# Designing a minibinder for a retropepsins domain-containing protein

The target is a retropepsins domain-containing protein from Bacteroidetes bacterium RIFCSPLOWO2_12_FULL_37_12.

Target sequence: MKPVIPVKIISLNNTTSEVNAVFDTGSYYTIIRTDKLPPDTQIIKNHKTFRTANKQGGLTIFGETILIIQIGKKRVDDKVLVSAELGSEMLIGAKTMQSWDISIINTNGKTKINVAHDMRDPEITEVD

Starting binder: GSSSYSEEVEFLLLAIMVFGGLSEEEARRELIRRYRRLKEAREAGEAAVRALRREAKRAGPFAEWLYRRLEYGMNNDPEFAREIDRLAQ

Predicted complex (target, then binder):
């Protein structure tokens, strides 16, 4: 039901990590487990951060950051919440998927992720 | 500063402080300045917006993200845009 694929995470300091990301439309925000952040990732403490509930409970949010997420050959970015309590390595949430037109495609019992846009493409914002 | 900002605007201010190395007051002015530049570019037309995006790309990934986030908010979230407008007054 929820696809899991390996993705490359790139910080704004150009440090990297690789994680298995779960694509989860039930989570609004994208969340990474603390131990999976690239080295030296800058973390922002936002006192207004609310608990983000997964389907079985809320998570304590350690902080927030901005990460580049490379999915196959495409790169997207977003605000990413950081939690030590996350059960998976990373969740890609509905906000990120909507912002970049990322779809989950189920064909013949196989699931794959289509990423419509790349942050490096100058035509990433809708003209209309 | 005030803590009346929404979660999203508070994040923008904090991000400018952290990634830009700015004080809270400097970050507030920087957010307002970039918002006004984008608003003026949108009023001037597509060529001006494209020029701003090129400038952001040369400035680096934080600038790119920030302008894209502001564009998204202006296009899709009237409350976000109104909140930034209030900061600018």
């Amino acid at each position: 039901m929820k696809p899991v694929i390996p993705v490359k995470i790139i910080s704004l300091n150009n440090t990297t990590s690789e994680v298995n990301a779960v694509f989860d439309t039930g989570s609004y925000y994208t969340i990474i487990r603390t131990d999976k952040l690239p080295p030296d990732t800058q973390i922002i403490k936002n006192h207004k951060t609310f608990r983000t509930a997964n389907k079985q409970g809320g998570l304590t949010i350690f902080g927030e950051t901005i990460l580049i997420i490379q999915i196959g050959k495409k790169r997207v970015d977003d605000k990413v919440l950081v939690s030590a309590e996350l059960g998976s390595e990373m969740l890609i949430g509905a906000k990120t998927m909507q912002s970049w037109d990322i779809s989950i495609i189920n064909t013949n019992g196989k699931t794959k992720i289509n990423v419509a846009h790349d942050m490096r493409d100058p035509e990433i914002t809708e003209v209309d | 500063g005030s803590s009346s900002y929404s979660e999203e605007v508070e994040f923008l201010l904090l991000a400018i402080m952290v990634f830009g190395g700015l004080s809270e007051e400097e970050a507030r002015r920087e957010l307002i300045r970039r918002y006004r530049r984008l608003k003026e570019a949108r009023e001037a037309g597509e060529a001006a917006v494209r020029a701003l995006r090129r400038e952001a790309k040369r400035a680096g990934p934080f600038a790119e993200w920030l302008y894209r986030r502001l564009e998204y908010g202006m296009n899709n979230d009237p409350e976000f845009a109104r909140e930034i407008d209030r900061l600018a007054q």

All structures and binding outcomes here are predicted, not measured.

## Trial 1: p.Glu8Asp

Q: Does p.Glu8Asp improve or worsen binding?

A: It worsens predicted binding. Neither acid at this first-helix position holds a target contact, so the effect seems indirect. The binder shifts: its Arg69 gains a salt bridge to target Asp77, but its Phe19 and Phe62 leave target Ile66. The starting binder remains the parent, the best design so far.

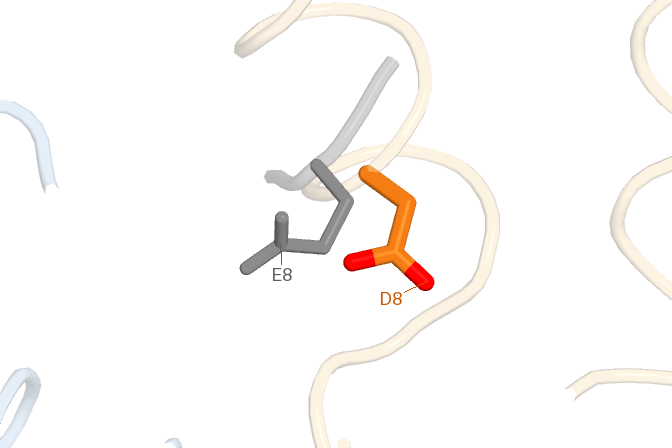
The binder's p.Glu8Asp has no target residue nearby; close-ups show old side chains gray, new ones orange and target residues blue. Dashes in these pictures mark polar contacts in a single prediction; the text goes by what most predictions agree on, which may be fewer bonds.

## Trial 2: p.Ser2Leu

Q: Does p.Ser2Leu tend to improve or spoil binding?

A: It tends to improve predicted binding, and this design becomes the parent. Neither serine nor leucine in the binder's opening loop touches the target steadily, so contacts leave the gain unexplained.

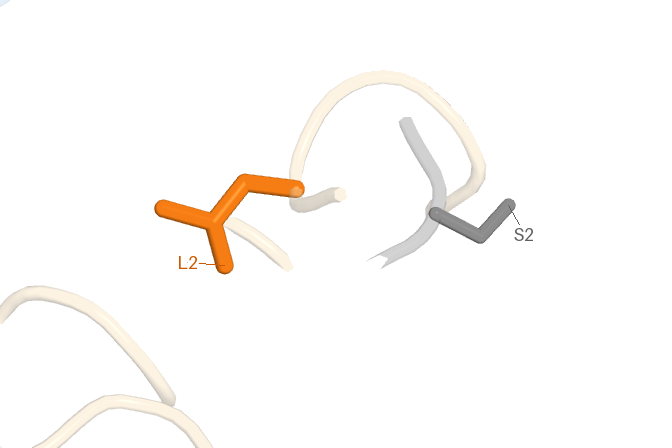
Close-up of p.Ser2Leu, with no target residue nearby.

## Trial 3: p.Tyr5Glu/p.Lys57Arg

Q: Would you expect p.Tyr5Glu/p.Lys57Arg to help the binder engage?

A: No, it should greatly hinder engagement. First-helix position 5 has no lasting contact either way. In the third helix, Lys57 hydrogen-bonds to the backbone of target Met119, whereas arginine only grazes target Pro122 as the binder moves. This trial cannot separate the changes, and neither is kept.

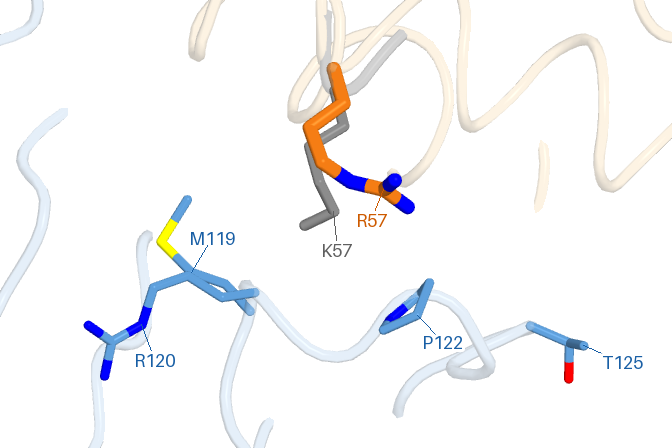
Position 57 in p.Lys57Arg, with target Met119, Arg120, Pro122 and Thr125.

## Trial 4: p.Tyr5Glu

Q: What does p.Tyr5Glu alone do to binding?

A: It severely impairs predicted binding, enough to account for the previous result. Neither side chain contacts the target steadily. Added negative charge or lost support within the binder might be responsible. Tyr5 stays.

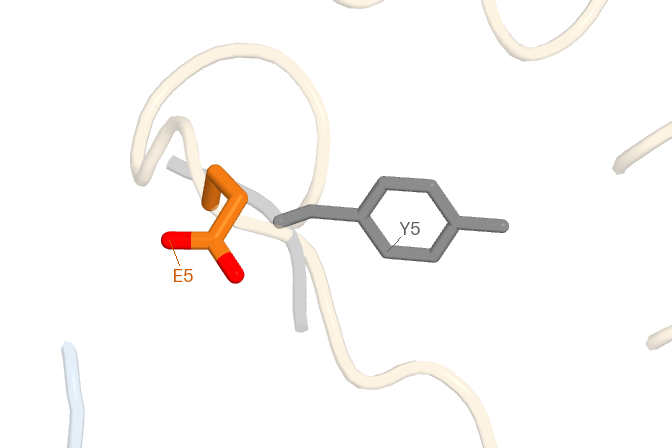
Close-up of p.Tyr5Glu, with no target residue nearby.

## Trial 5: p.Lys57Arg

Q: Does p.Lys57Arg alone make the association less stable?

A: No, predicted stability is about the same. Arginine keeps the positive charge but trades the hydrogen bond to target Met119 for a brush with target Arg120, suggesting that bond matters little. The parent stands.

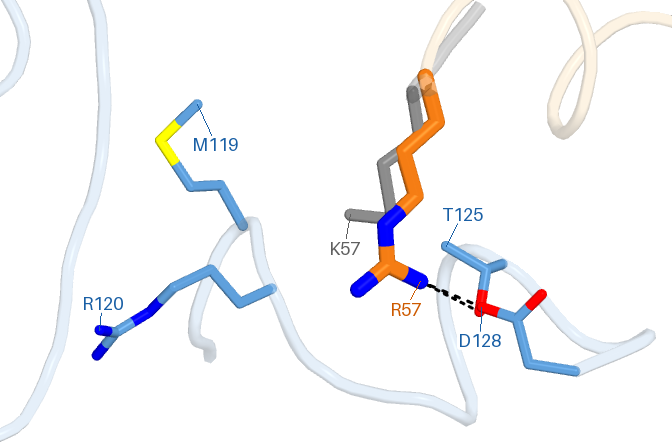
Close-up of p.Lys57Arg, with target Met119, Arg120, Thr125 and Asp128.

## Trial 6: p.Ser6Phe/p.Trp65Phe

Q: Can you tell me whether p.Ser6Phe/p.Trp65Phe improves or worsens binding?

A: It improves predicted binding, and both changes enter the parent. First-helix position 6 stays free of steady contacts. In the fourth helix, Phe65 keeps tryptophan's contact with target Ile66 but neighbours target Asp78 instead of Asp77. Binder Arg69 gains a salt bridge to Asp78, despite approaching the target's positive Lys95. The smaller ring may fit better, though neither change is isolated.

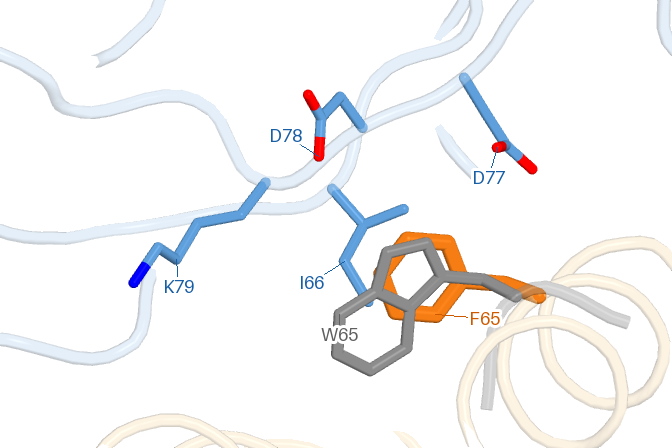
Close-up of p.Trp65Phe, with target Ile66, Asp77, Asp78 and Lys79.

## Trial 7: p.Phe65Trp/p.Glu71Tyr

Q: Does p.Phe65Trp/p.Glu71Tyr tend to improve or spoil binding?

A: It tends to spoil predicted binding badly, and is dropped. The restored tryptophan retains only target Ile66, while fourth-helix Tyr71 makes a new contact with target Glu126. The binder slides, breaking its Arg69 bridge and bringing its Glu7 near the like-charged target Asp78. This fits a preference for Phe65, but Tyr71 may share the blame.

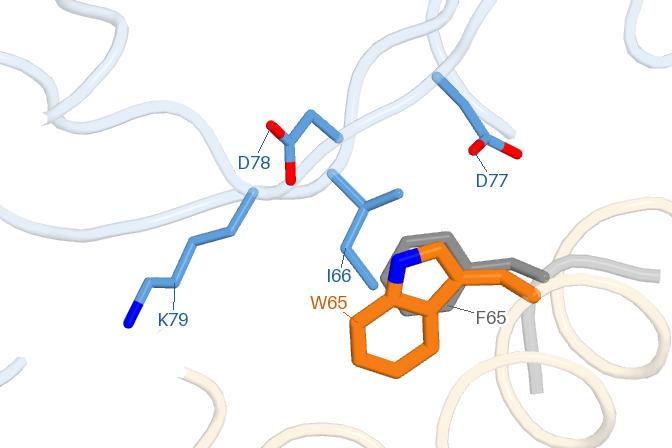
Close-up of p.Phe65Trp, with target Ile66, Asp77, Asp78 and Lys79.

## Trial 8: p.Glu7Tyr/p.Phe11Tyr

Q: Would you expect p.Glu7Tyr/p.Phe11Tyr to help engagement?

A: No, predicted engagement seems unaffected, although the binder docks differently. Its first helix loses Glu7's hydrogen bond to target Tyr29 and salt bridge to target Lys48. Binder Tyr11 keeps target Ile66 and Lys79, leaves Ile44 and Glu64, and hydrogen-bonds to Asp77 and the Asp78 backbone. Gains and losses may cancel. The parent stands.

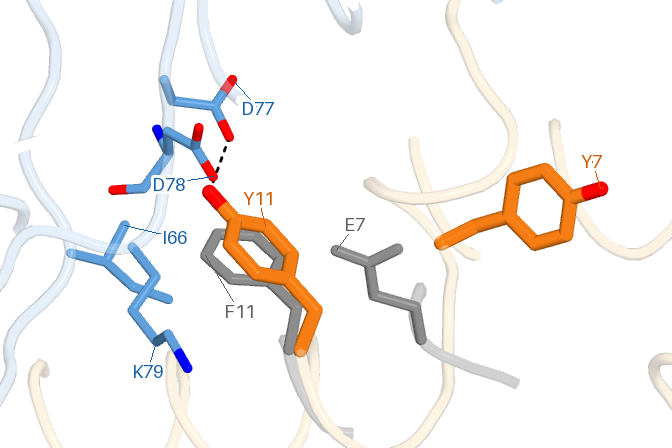
Close-up of p.Glu7Tyr/p.Phe11Tyr, with target Ile66, Asp77, Asp78 and Lys79.

## Trial 9: p.Leu2Arg/p.Arg69His

Q: What does p.Leu2Arg/p.Arg69His do to binding?

A: It greatly impairs predicted binding. In a new orientation, binder Arg2 reaches target Trp100, and His69 replaces the salt bridge to target Asp78 with a hydrogen bond to Asp77. Shorter and mostly uncharged, histidine probably suits these acids less well. Both changes are discarded.

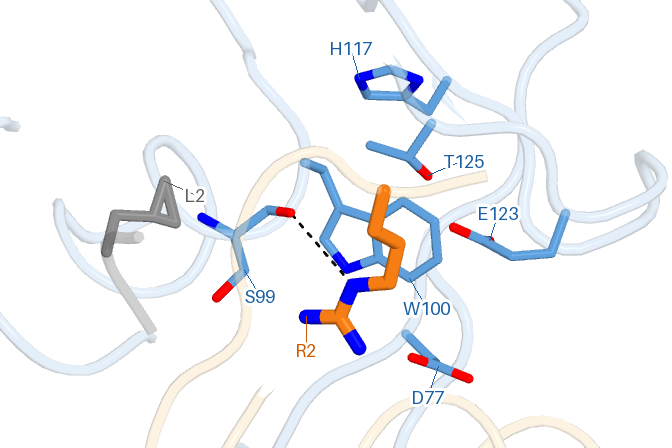
Close-up of p.Leu2Arg, with target residues including Asp77, Trp100 and His117.

## Trial 10: p.Leu2Phe/p.Phe65Tyr

Q: Does p.Leu2Phe/p.Phe65Tyr make the association less stable?

A: Yes, it is predicted to be much less stable. Position 2 still lacks steady contact. Binder Tyr65 leaves target Ile66 and Asp78 for Leu12, Met119 and a hydrogen bond to Asp77. Binder Phe11 loses target Ile44, Glu64 and Lys79. The added hydroxyl may pull the binder out of register, though Phe2 could contribute. Neither is kept.

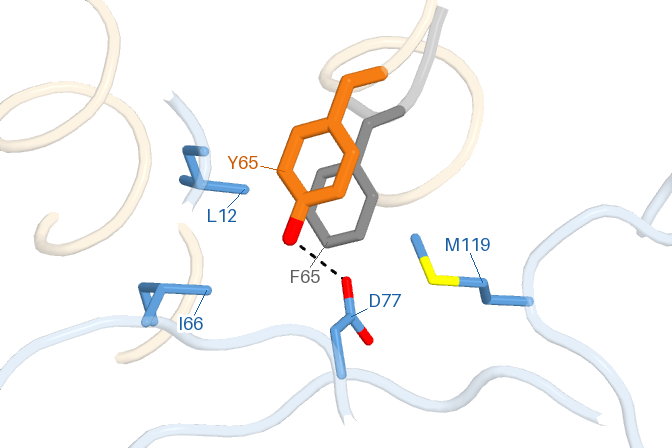
Close-up of p.Phe65Tyr, with target Leu12, Ile66, Asp77 and Met119.

## Trial 11: p.Val18Lys/p.Phe19Met

Q: Does p.Val18Lys/p.Phe19Met improve or worsen binding?

A: It sharply worsens predicted binding. In the first helix, Lys18 still touches target Ile44 but loses valine's backbone hydrogen bond to target Gln42. Met19 retains target Leu12, Gln42 and Ile66. A charge and a flexible chain may suit this largely nonpolar patch poorly. The parent stands.

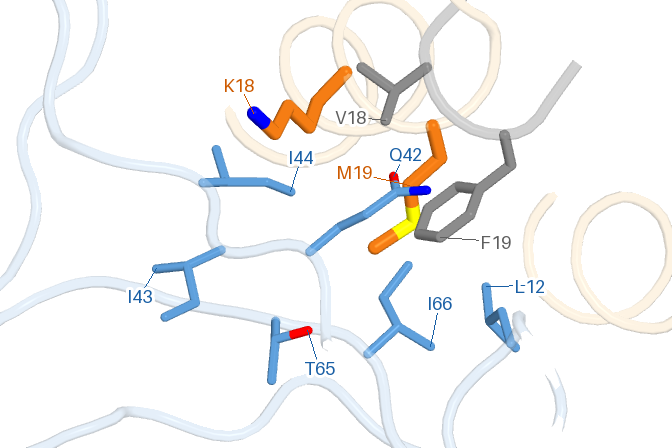
Close-up of p.Val18Lys/p.Phe19Met, with target residues including Leu12, Gln42, Ile44 and Ile66.

## Trial 12: p.Lys57Arg

Q: In the current parent, does p.Lys57Arg tend to improve or spoil binding?

A: It seems to do neither in the prediction. Lysine now only skims target Met119 and Arg120, and arginine skims Met119, Asp121 and Pro122. One loose contact replaces another, and lysine stays.

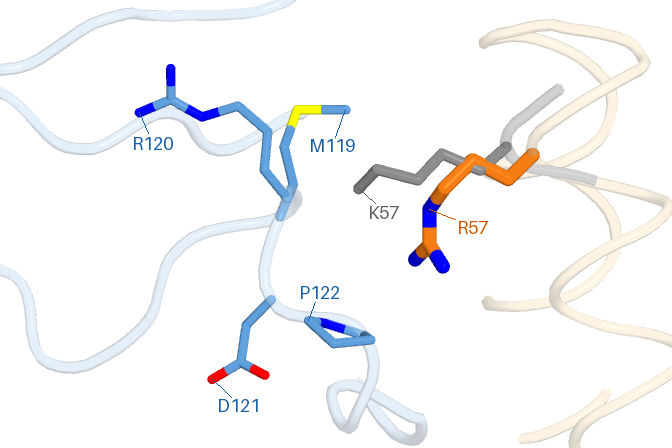
Close-up of p.Lys57Arg, with target Met119, Arg120, Asp121 and Pro122.

## Trial 13: p.Ser3Ala/p.Phe19Asn

Q: Would you expect p.Ser3Ala/p.Phe19Asn to help engagement?

A: No, it should hinder engagement severely. Loop position 3 has no steady contact before or after. The binder reorients, and Asn19 keeps target Leu12 but loses Gln42 and Ile66. A small polar amide probably cannot cover what the ring did. Both changes are dropped.

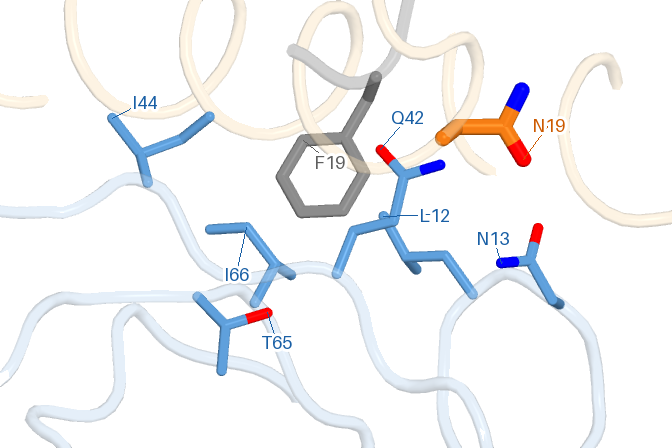
Close-up of p.Phe19Asn, with target residues including Leu12, Gln42 and Ile66.

## Trial 14: p.Phe11Asp/p.Val18Leu

Q: What does p.Phe11Asp/p.Val18Leu do to binding?

A: It greatly impairs predicted binding. Binder Leu18 preserves valine's contacts, but Asp11 abandons target Ile44, Glu64, Ile66 and Lys79, merely brushing Phe50. The displaced binder also loses its Arg68 salt bridge to target Asp77. Swapping a well-seated ring for a short acid is the likelier cause. The parent stands.

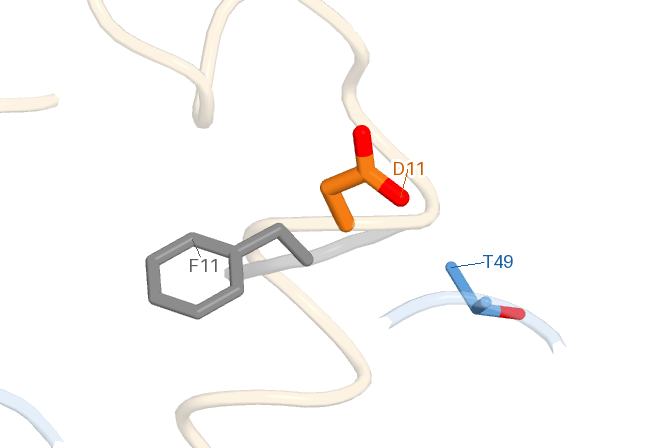
Close-up of p.Phe11Asp, with target Thr49.

## Trial 15: p.Phe19Met/p.Phe62Leu

Q: Does p.Phe19Met/p.Phe62Leu make the association less stable?

A: Yes, predicted stability falls steeply. The binder settles differently, with Met19 keeping only target Leu12, and fourth-helix Leu62 losing both target Leu12 and Ile66. Both replacements are hydrophobic, so ring size and shape probably matter here. Neither is kept.

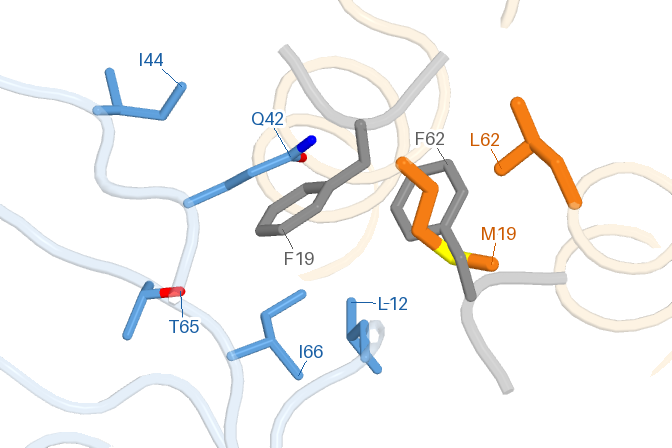
Close-up of p.Phe19Met/p.Phe62Leu, with target residues including Leu12, Gln42 and Ile66.

## Trial 16: p.Phe19Glu/p.Arg68Pro

Q: Can you tell me whether p.Phe19Glu/p.Arg68Pro improves or worsens binding?

A: It makes predicted binding far worse, in another docking arrangement. Binder Glu19 loses target Gln42 and Ile66, keeping Leu12 and adding a backbone hydrogen bond to Asn13. Binder Pro68 exchanges arginine's partners, target Asp77 and Trp100, for Pro122. Proline cannot form a salt bridge and may bend the fourth helix. Both are discarded.

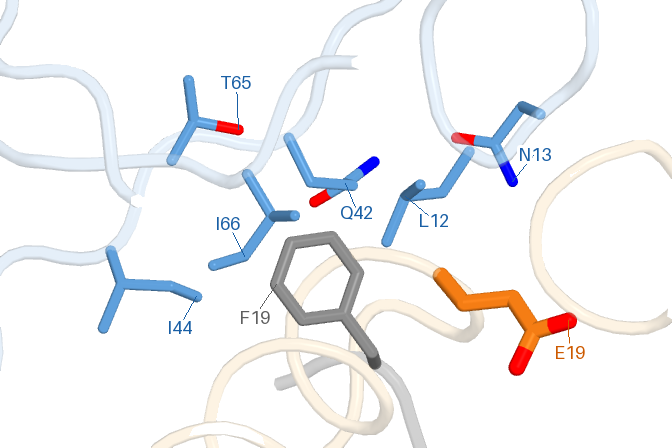
Close-up of p.Phe19Glu, with target residues including Leu12, Asn13, Gln42 and Ile66.

## Trial 17: p.Pro61Glu/p.Arg69Ser

Q: Does p.Pro61Glu/p.Arg69Ser tend to improve or spoil binding?

A: It tends to spoil predicted binding severely, leaving no reliable placement from which to read new contacts. In the parent's fourth helix, Pro61 rests against target Leu12 and Arg69 pairs with target Asp78. Glutamate is a poor nonpolar partner and serine is uncharged, so either could be costly. The parent stands.

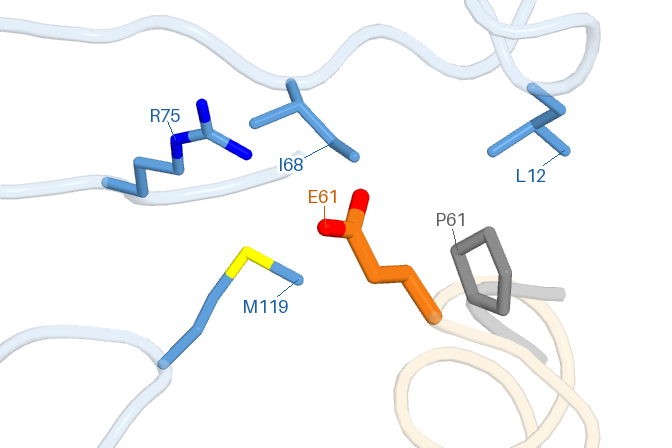
The p.Pro61Glu variant overlaid on the parent's placement, with target Leu12, Ile68, Arg75 and Met119.

## Trial 18: p.Leu14Gly/p.Lys57Arg

Q: Would you expect p.Leu14Gly/p.Lys57Arg to help engagement?

A: Yes, it should help, and both changes are kept. First-helix Leu14 lay against target Ile44, which glycine hardly reaches. Binder Arg57 now rests on target Arg120 and hydrogen-bonds to its backbone. Since arginine alone was neutral in this parent, Gly14 appears to contribute, perhaps by making room for a closer fit. Glycine is not tested alone.

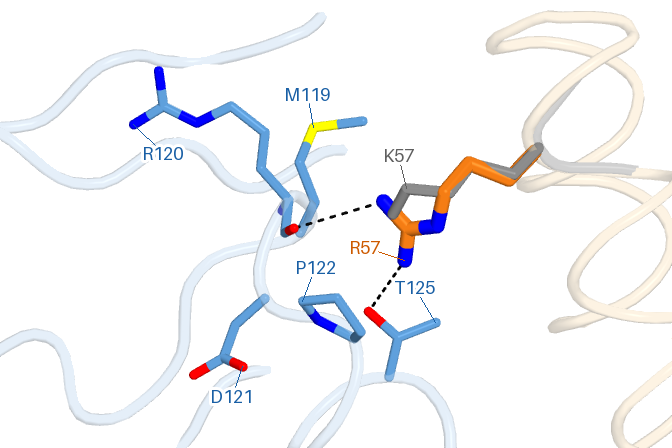
Close-up of p.Lys57Arg, with target residues including Met119, Arg120 and Pro122.

## The resulting design

The best design carries p.Ser2Leu/p.Ser6Phe/p.Leu14Gly/p.Lys57Arg/p.Trp65Phe. It is predicted to bind far better than the start, with a confidently modelled interface.

Final binder: GLSSYFEEVEFLLGAIMVFGGLSEEEARRELIRRYRRLKEAREAGEAAVRALRREARRAGPFAEFLYRRLEYGMNNDPEFAREIDRLAQ

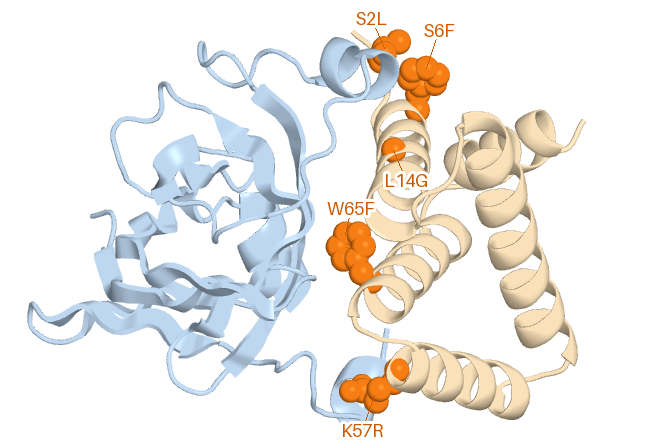
The final complex, with the target pale blue, the binder pale orange and changed side chains as orange spheres.

## What this target wants

The predictions favor phenylalanines at binder positions 11, 19, 62 and 65, surrounding target Ile66 and extending to Leu12 and Ile44. Binder Val18 and Pro61 add compact nonpolar contacts, with Val18's backbone bonding to target Gln42. At the edges, they favor binder Arg68 and Arg69 opposite target Asp77 and Asp78, and Gly14 together with Arg57. Binder Glu7 hydrogen-bonds to target Tyr29, although tyrosines at 7 and 11 together are tolerated.

They disfavor shrinking or charging the aromatic cluster, enlarging position 65, and replacing Arg68 or Arg69, though that evidence comes from paired changes. They also disfavor binder Glu5 and Asp8 and favor Leu2, so positions without steady target contacts deserve care too.